The target is a thioredoxin family protein from Sutterella.

Target sequence: MSDSRAILELTRRIASGSPVFLFFSGSWCGACRAMKPLFLSAAKNHSARAEFAVADIEEATYLAADCGVSSLPAIVFFKGGEDVDMLAGRFAAGELEAFITRMLA

Starting nanobody, numbered sequentially along the chain: QVKLQESGGGLVQPGGSLRLSCASSVPLIDLITIGWYRQAPGKQRELVAGIRLFKKIDYADSVKGRFTISRDDAKNTVFLQMNSLTTEDTAVYYCNAISVESRTGEQYWGQGTQVTVSS

A model of the two together, with the target as the first chain:
Amino acid sequence: MSDSRAILELTRRIASGSPVFLFFSGSWCGACRAMKPLFLSAAKNHSARAEFAVADIEEATYLAADCGVSSLPAIVFFKGGEDVDMLAGRFAAGELEAFITRMLA
Amino acid sequence: QVKLQESGGGLVQPGGSLRLSCASSVPLIDLITIGWYRQAPGKQRELVAGIRLFKKIDYADSVKGRFTISRDDAKNTVFLQMNSLTTEDTAVYYCNAISVESRTGEQYWGQGTQVTVSS
């Protein structure tokens, strides 16, 4: 989802209280290219318990700023209409799995 | 594209109350932030209160405990309840918003409503 309408619709789902993991990415970001496959793989394993979405930072700049995202990549977890926590920078698959398990506990 | 219309300003005595309203032309869920700024004569415009997209509320220190911001999503309207007013609160009050769809951080402003606190 790379346009502003898609971000609007995602934002509405987040505001409704649904649990969402949001991966902020940028086309210029090498770490994002390396980490995104790990995120998408984890999404397949956990999709029954939360929504997993990817946002291009250029289309979600102000959403990212509102959540305190200052560097890429970053995964923000939302629940109950609020940003709960974040995993930023490069991560191993195990770190991502631990983050997801902790957020969904 | 976002249009904001303030109402509810007026003249009030110290210790009195006013309730300001800001009607938005778009649903409030479409806004990253919406809130109130004020500008007194000879001063810079300052944040009074704001609601961020995910229900985080910010107040200026000078109004905490006296002013309350709230929202009615069904009517696309944000309110500022102002209690215990003093002459220091005299200003033009502006509604301000940034759209979720904004790519440049463009701010939208209403035309302002005057609040005058005087004996």

All structures and binding effects described here were predicted by computation, and none was measured.

## Design 1: I29→T + R52→Y

Given I29→T + R52→Y, the model expected diminished binding. These replacements made the binder's CDR1 loop more polar and removed a positive charge from CDR2. Neither this variant nor the starting nanobody could be placed reliably on the target, so contacts could not explain the decline. The start remained the running best.

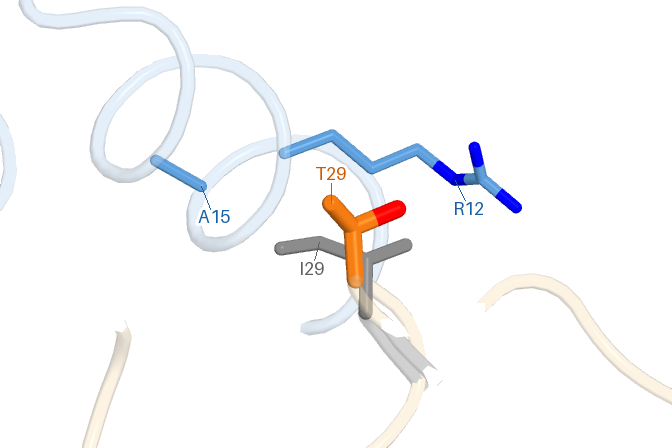
I29→T is shown near target R12 and A15, with the old side chain in gray, the new one in orange and target residues in blue. These views use one predicted model apiece and draw its polar contacts as dashes; some don't hold up in repeat predictions, and the text doesn't count them.

## Design 2: T33→R

The predicted effect of T33→R was that binding got neither stronger nor weaker. A long, positively charged side chain took the place of a short polar one in CDR1, but the nanobody still had no well-defined position on the target. The replacement was not kept.

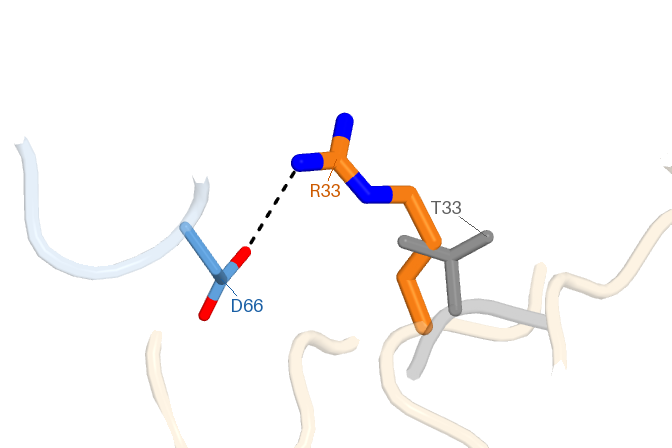
T33→R is shown with target D66.

## Design 3: S99→L + E101→S

With S99→L + E101→S, both in CDR3, the binder was predicted to hold the target more firmly. A definite binding arrangement emerged, in which binder S101 lay against S4, I7 and L8 near the target's N-terminus, while binder L99 made no consistent contact. A small, neutral serine may have suited that partly hydrophobic patch better than glutamate, or leucine may have shaped the loop. The two effects could not be separated, and the pair became the running best.

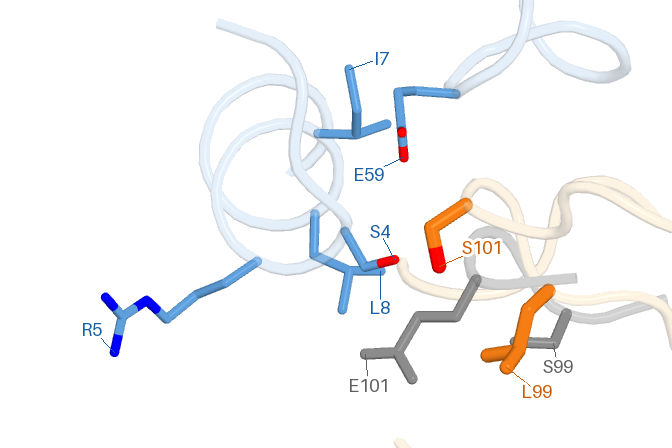
S99→L + E101→S is shown with target S4, R5, I7, L8 and E59.

## Design 4: S101→V + S102→G

Applied to the running best, S101→V + S102→G was predicted to be detrimental to binding. Binder S101 had touched target S4, I7 and L8, and binder S102 had rested on target Y62, but the variant had no dependable placement. Branched valine may have crowded its site, or glycine may have loosened CDR3. Both serines stayed.

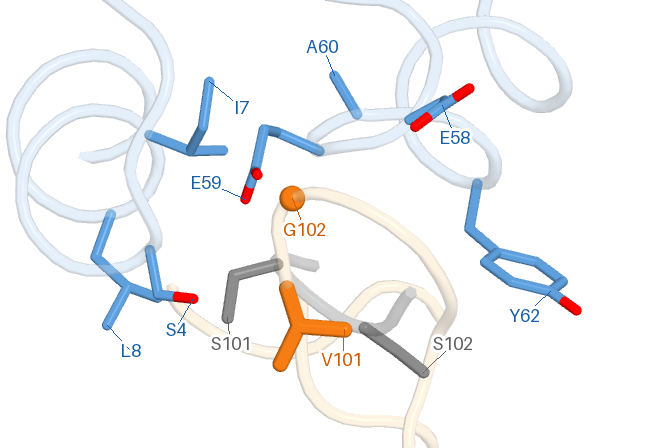
S101→V + S102→G is laid onto the earlier design's pose, near target S4, I7, L8 and Y62.

## Design 5: F54→E

In the F54→E variant, predicted recognition of the target was far poorer. F54, in the binder's CDR2, had nestled among target I14, L63 and F78, and with glutamate there the complex was no longer well defined. Burying a charge among hydrophobic side chains is costly because it must shed its water without gaining a partner, which probably explained the loss. Phenylalanine was retained.

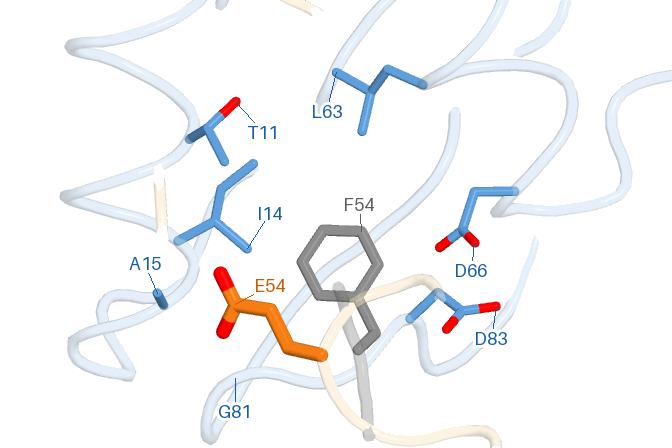
F54→E is overlaid on the earlier design's pose, with target residues including I14, L63, D66 and D83.

## Design 6: I32→A

The I32→A variant, modelled in complex with the target, appeared to be a much stronger binder. In CDR1, isoleucine had pressed against Y62, L63 and D66 on a target helix, whereas alanine touched only Y62. Binder T33 and L53 both gained backbone hydrogen bonds to target D66, suggesting that the smaller side chain let the loops settle closer.

Binder I29 also shifted from target R12 to T11, while binder V100 lost target L8 and binder G105 lost a backbone hydrogen bond to target Y62. Those losses were apparently outweighed, and this design became the running best.

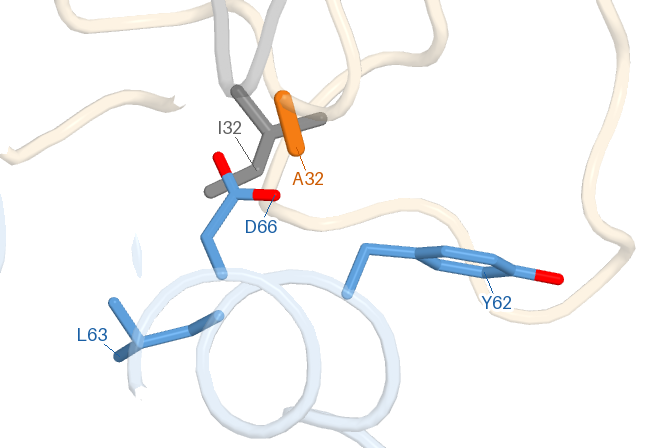
I32→A is shown beside target Y62, L63 and D66.

## Design 7: T33→R + F54→M

Given T33→R + F54→M, the model expected greatly diminished binding. Binder position 33 exchanged its backbone hydrogen bond to target D66 for a salt bridge. Binder M54 kept target I14 and F78 and reached E82, but lost L63, C67 and D83. Among other shifts, binder L53 stopped packing against target D66, and binder V100 moved from target L63 to L8. Reduced coverage of L63 may have cost more than the salt bridge returned. The running best was unchanged.

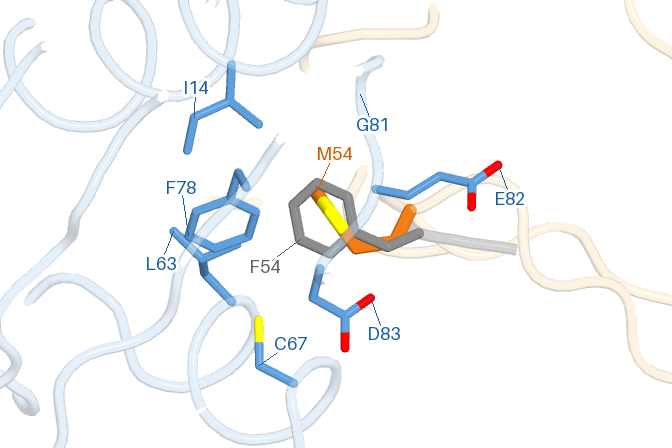
F54→M is shown among target I14, L63, C67, F78, E82 and D83.

## Design 8: R52→K

The expected effect of R52→K was that binding stayed about the same. Arginine and lysine at this CDR2 position both lay against target D66, so the positive charge and the contact were preserved. Design 6 remained the running best.

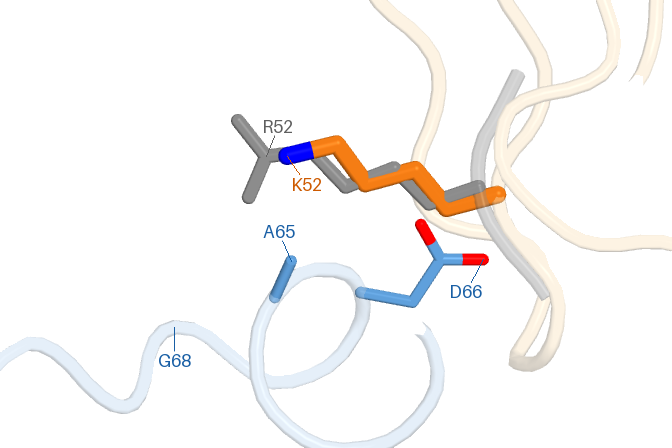
R52→K is shown with target A65, D66 and G68.

## Design 9: I29→V + T33→R + F54→M

With I29→V + T33→R + F54→M, the binder was predicted to hold the target less firmly. Binder V29 kept target A15 but lost T11. Binder R33 met target Y62 and formed a salt bridge with D66, whose backbone gained a hydrogen bond from binder K56. However, binder M54 and V100 were again out of contact with target L63. The decline was milder than in design 7, which lacked only I29→V, but the set was not kept.

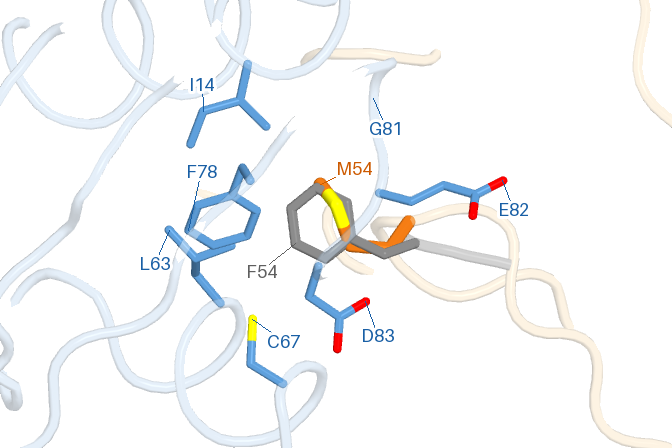
F54→M is shown with target I14, L63, C67, F78 and G81 through D83.

## Design 10: T33→R + F54→M + K55→N

Applied to the running best, T33→R + F54→M + K55→N was predicted to benefit binding. Binder R33 traded the backbone hydrogen bond to target D66 for a salt bridge and leaned on target Y62. Binder M54 left target I14 and L63 but covered D66, C67, F78, E82 and D83, while binder L53 moved from target T11 to Y62 and L63.

Only K55→N distinguished this design from design 7, so it made the difference in this setting. Yet it removed a salt bridge to target E82, and asparagine made no lasting contact. Its benefit was probably indirect, perhaps letting CDR2 sit differently. All three replacements entered the running best.

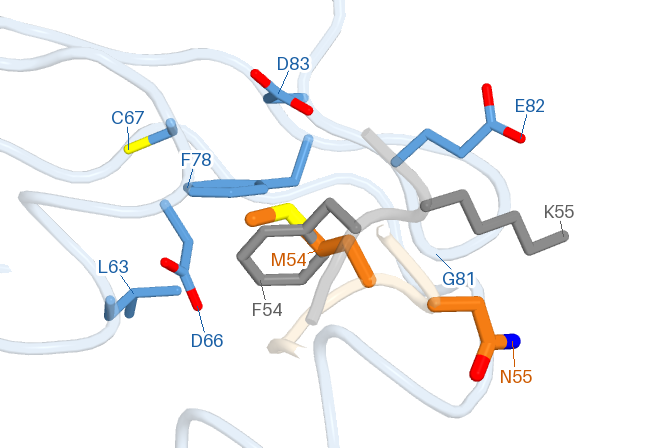
F54→M + K55→N is shown with target L63, D66, C67, F78, E82 and D83.

## Design 11: R52→K

In the R52→K variant of the new running best, predicted recognition was better. Binder R52 had both touched target D66 and formed a salt bridge with it, and lysine kept only the packing, so the contacts did not explain the gain. The same replacement had been neutral in design 8. With binder R33 now engaging D66, a second arginine may have crowded the site. K52 was carried forward.

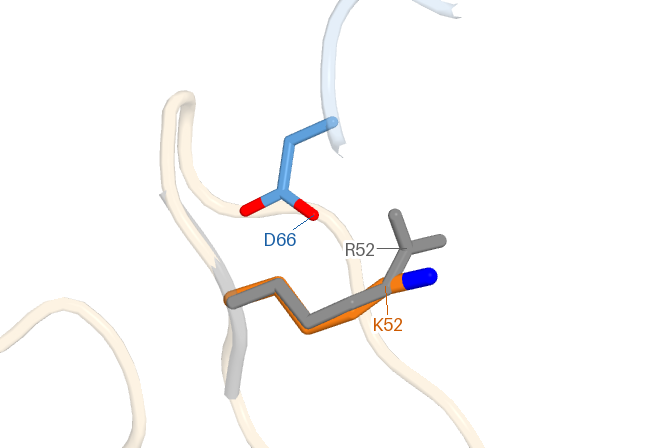
R52→K is shown beside target D66.

## Design 12: M54→Q

The M54→Q variant, modelled with the target, appeared to be a much weaker binder. Methionine had contacted target L63, D66, F78, E82 and D83, whereas the variant could not be positioned reliably. Glutamine is similar in length but ends in a polar amide, which suggested that this site needed hydrophobic character as well as reach. Methionine stayed.

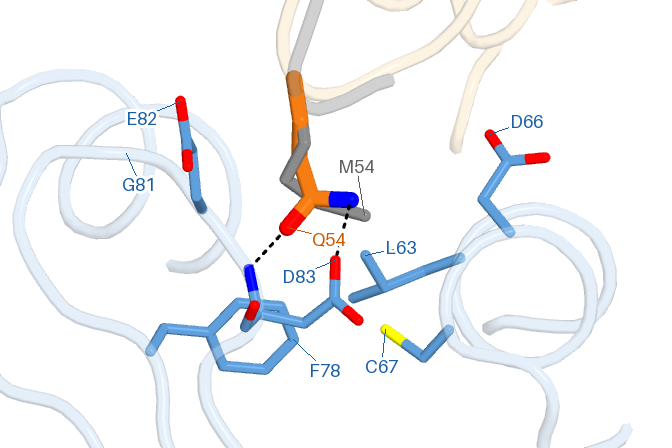
M54→Q is shown among target L63, D66, C67, F78, E82 and D83.

## Design 13: M54→F

Given M54→F, the model expected diminished binding. The restored phenylalanine kept target L63, D66 and F78 and added I14 and C67, but lost the strand residues E82 and D83. Although the ring had served earlier designs, flexible methionine may have fitted better once the surrounding binder residues had changed. The reversal was not kept.

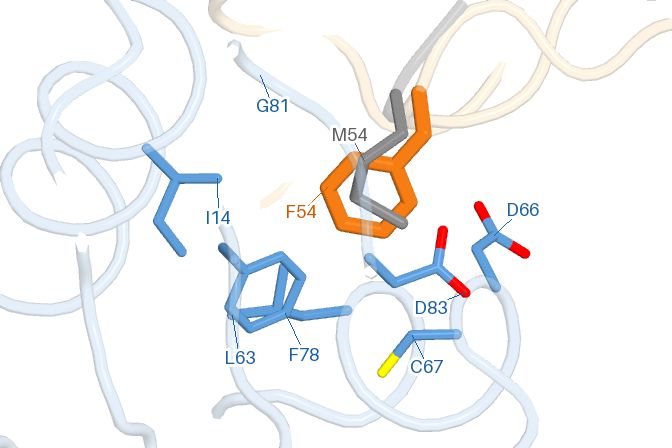
M54→F is shown with target I14, L63, D66, C67, F78 and D83.

## Design 14: I29→V + K52→R + S101→A

The predicted effect of I29→V + K52→R + S101→A was that binding got weaker. Binder V29 kept target R12 and added A15, binder R52 regained its salt bridge to target D66, and binder A101 touched target S4 as serine had. These contacts gave no clear reason for the decline. Undoing design 11 plausibly contributed, although the other replacements may also have mattered. None was adopted.

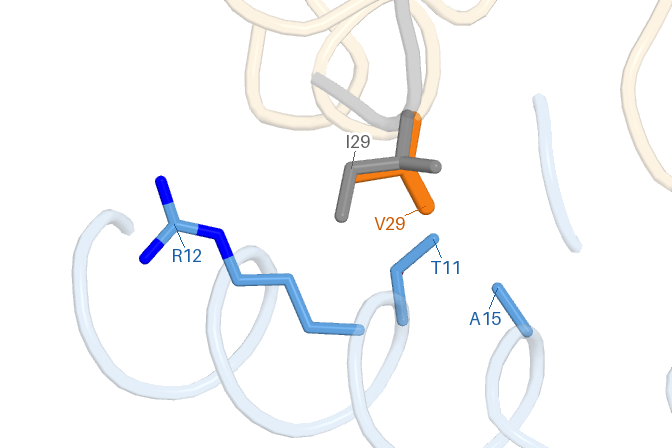
I29→V is shown near target T11, R12 and A15.

## Design 15: R33→F + L53→S + M54→L

With R33→F + L53→S + M54→L, the binder was predicted to hold the target far less firmly. Binder F33 kept neither arginine's contact with target Y62 nor its salt bridge to D66. Binder S53 added a hydrogen bond to target D66 but lost Y62, and binder L54 no longer reached target D66 or E82. The added bond apparently could not offset these losses, though no single replacement could be blamed. The running best stood.

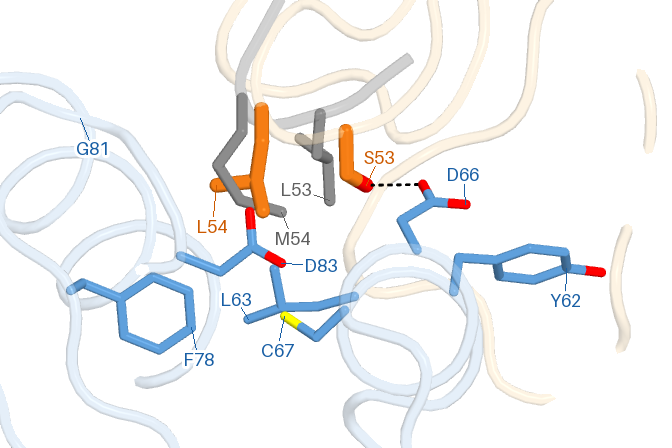
L53→S + M54→L is shown with target Y62, L63, D66, C67, F78 and D83.

## Design 16: S101→R

Applied to the running best, S101→R was predicted to be highly detrimental to binding. Both side chains touched target S4, so the contacts left the result unexplained. Arginine may have been too bulky where CDR3 met the target's N-terminal helix, or repelled by target R5. Serine was retained.

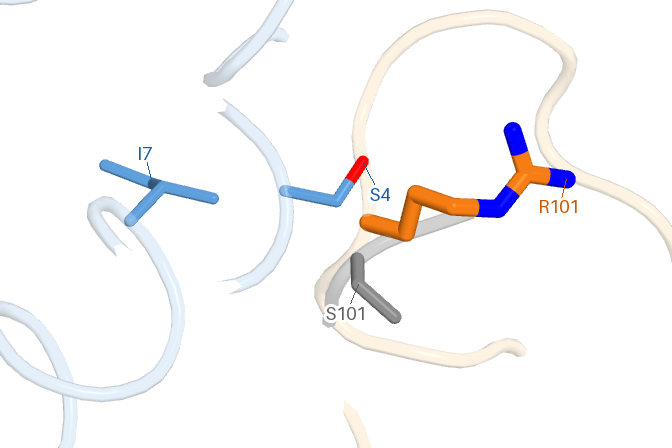
S101→R is shown beside target S4 and I7.

## Design 17: K52→E + I98→L + S102→R

In the K52→E + I98→L + S102→R variant, predicted recognition was far poorer. Binder K52 had rested against target D66, and binder I98 against target Y62, which binder S102 only grazed. The variant had no trustworthy placement. Glutamate beside the acidic D66 was a plausible source of repulsion, but either CDR3 replacement could also have disturbed the fit around Y62. All three were discarded.

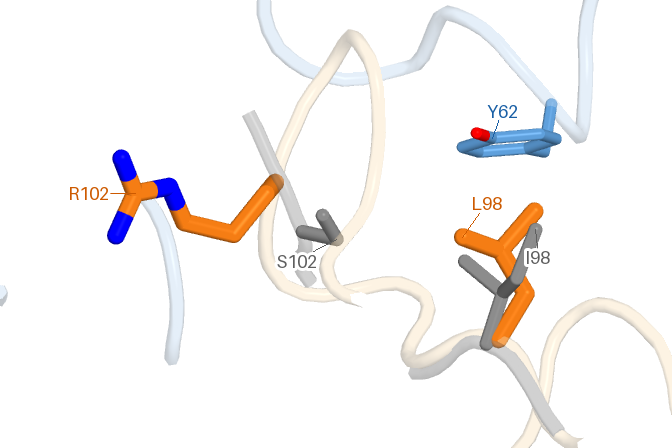
I98→L + S102→R is laid onto the earlier design's pose, next to target Y62.

## The resulting binder

Design 11 was the best overall, with a confidently modelled interface and far better predicted binding than the start. It carried I32→A + T33→R + R52→K + F54→M + K55→N + S99→L + E101→S.

Final sequence: QVKLQESGGGLVQPGGSLRLSCASSVPLIDLARIGWYRQAPGKQRELVAGIKLMNKIDYADSVKGRFTISRDDAKNTVFLQMNSLTTEDTAVYYCNAILVSSRTGEQYWGQGTQVTVSS

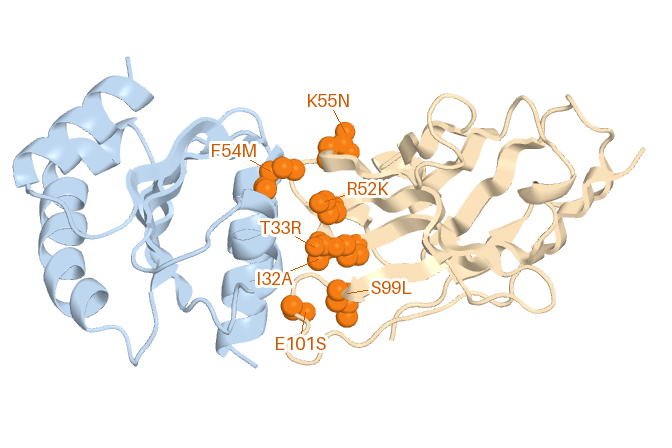
The whole final complex is shown with the target in pale blue, the binder in pale orange and the side chains that differ from the start as orange spheres.

## What the predictions favored

The predictions favored a close fit to the target helix bearing Y62, L63 and D66. On the binder, this meant a small alanine at 32, an arginine at 33 pairing with D66, a lysine alongside at 52, and hydrophobic L53 and I98 covering Y62. The backbone of binder L53 also hydrogen-bonded to target D66. Binder position 54 needed a hydrophobic side chain reaching target F78, and methionine was preferred only in designs that also had N55.

Around this center, binder D30, K56 and R103 formed salt bridges with target R12, D83 and E59, respectively, although those binder positions were never varied. Binder I29, V100 and a small S101 lined the target's N-terminal helix.

The predictions argued against bulk at binder position 32, a charged or polar side chain at 54, and arginine at 101. Less certainly, because they came in combinations, they also disfavored phenylalanine at 33, an acid at 52 and serine at 53. Overall, they favored side chains that fitted together around target Y62 and D66 over simply adding salt bridges.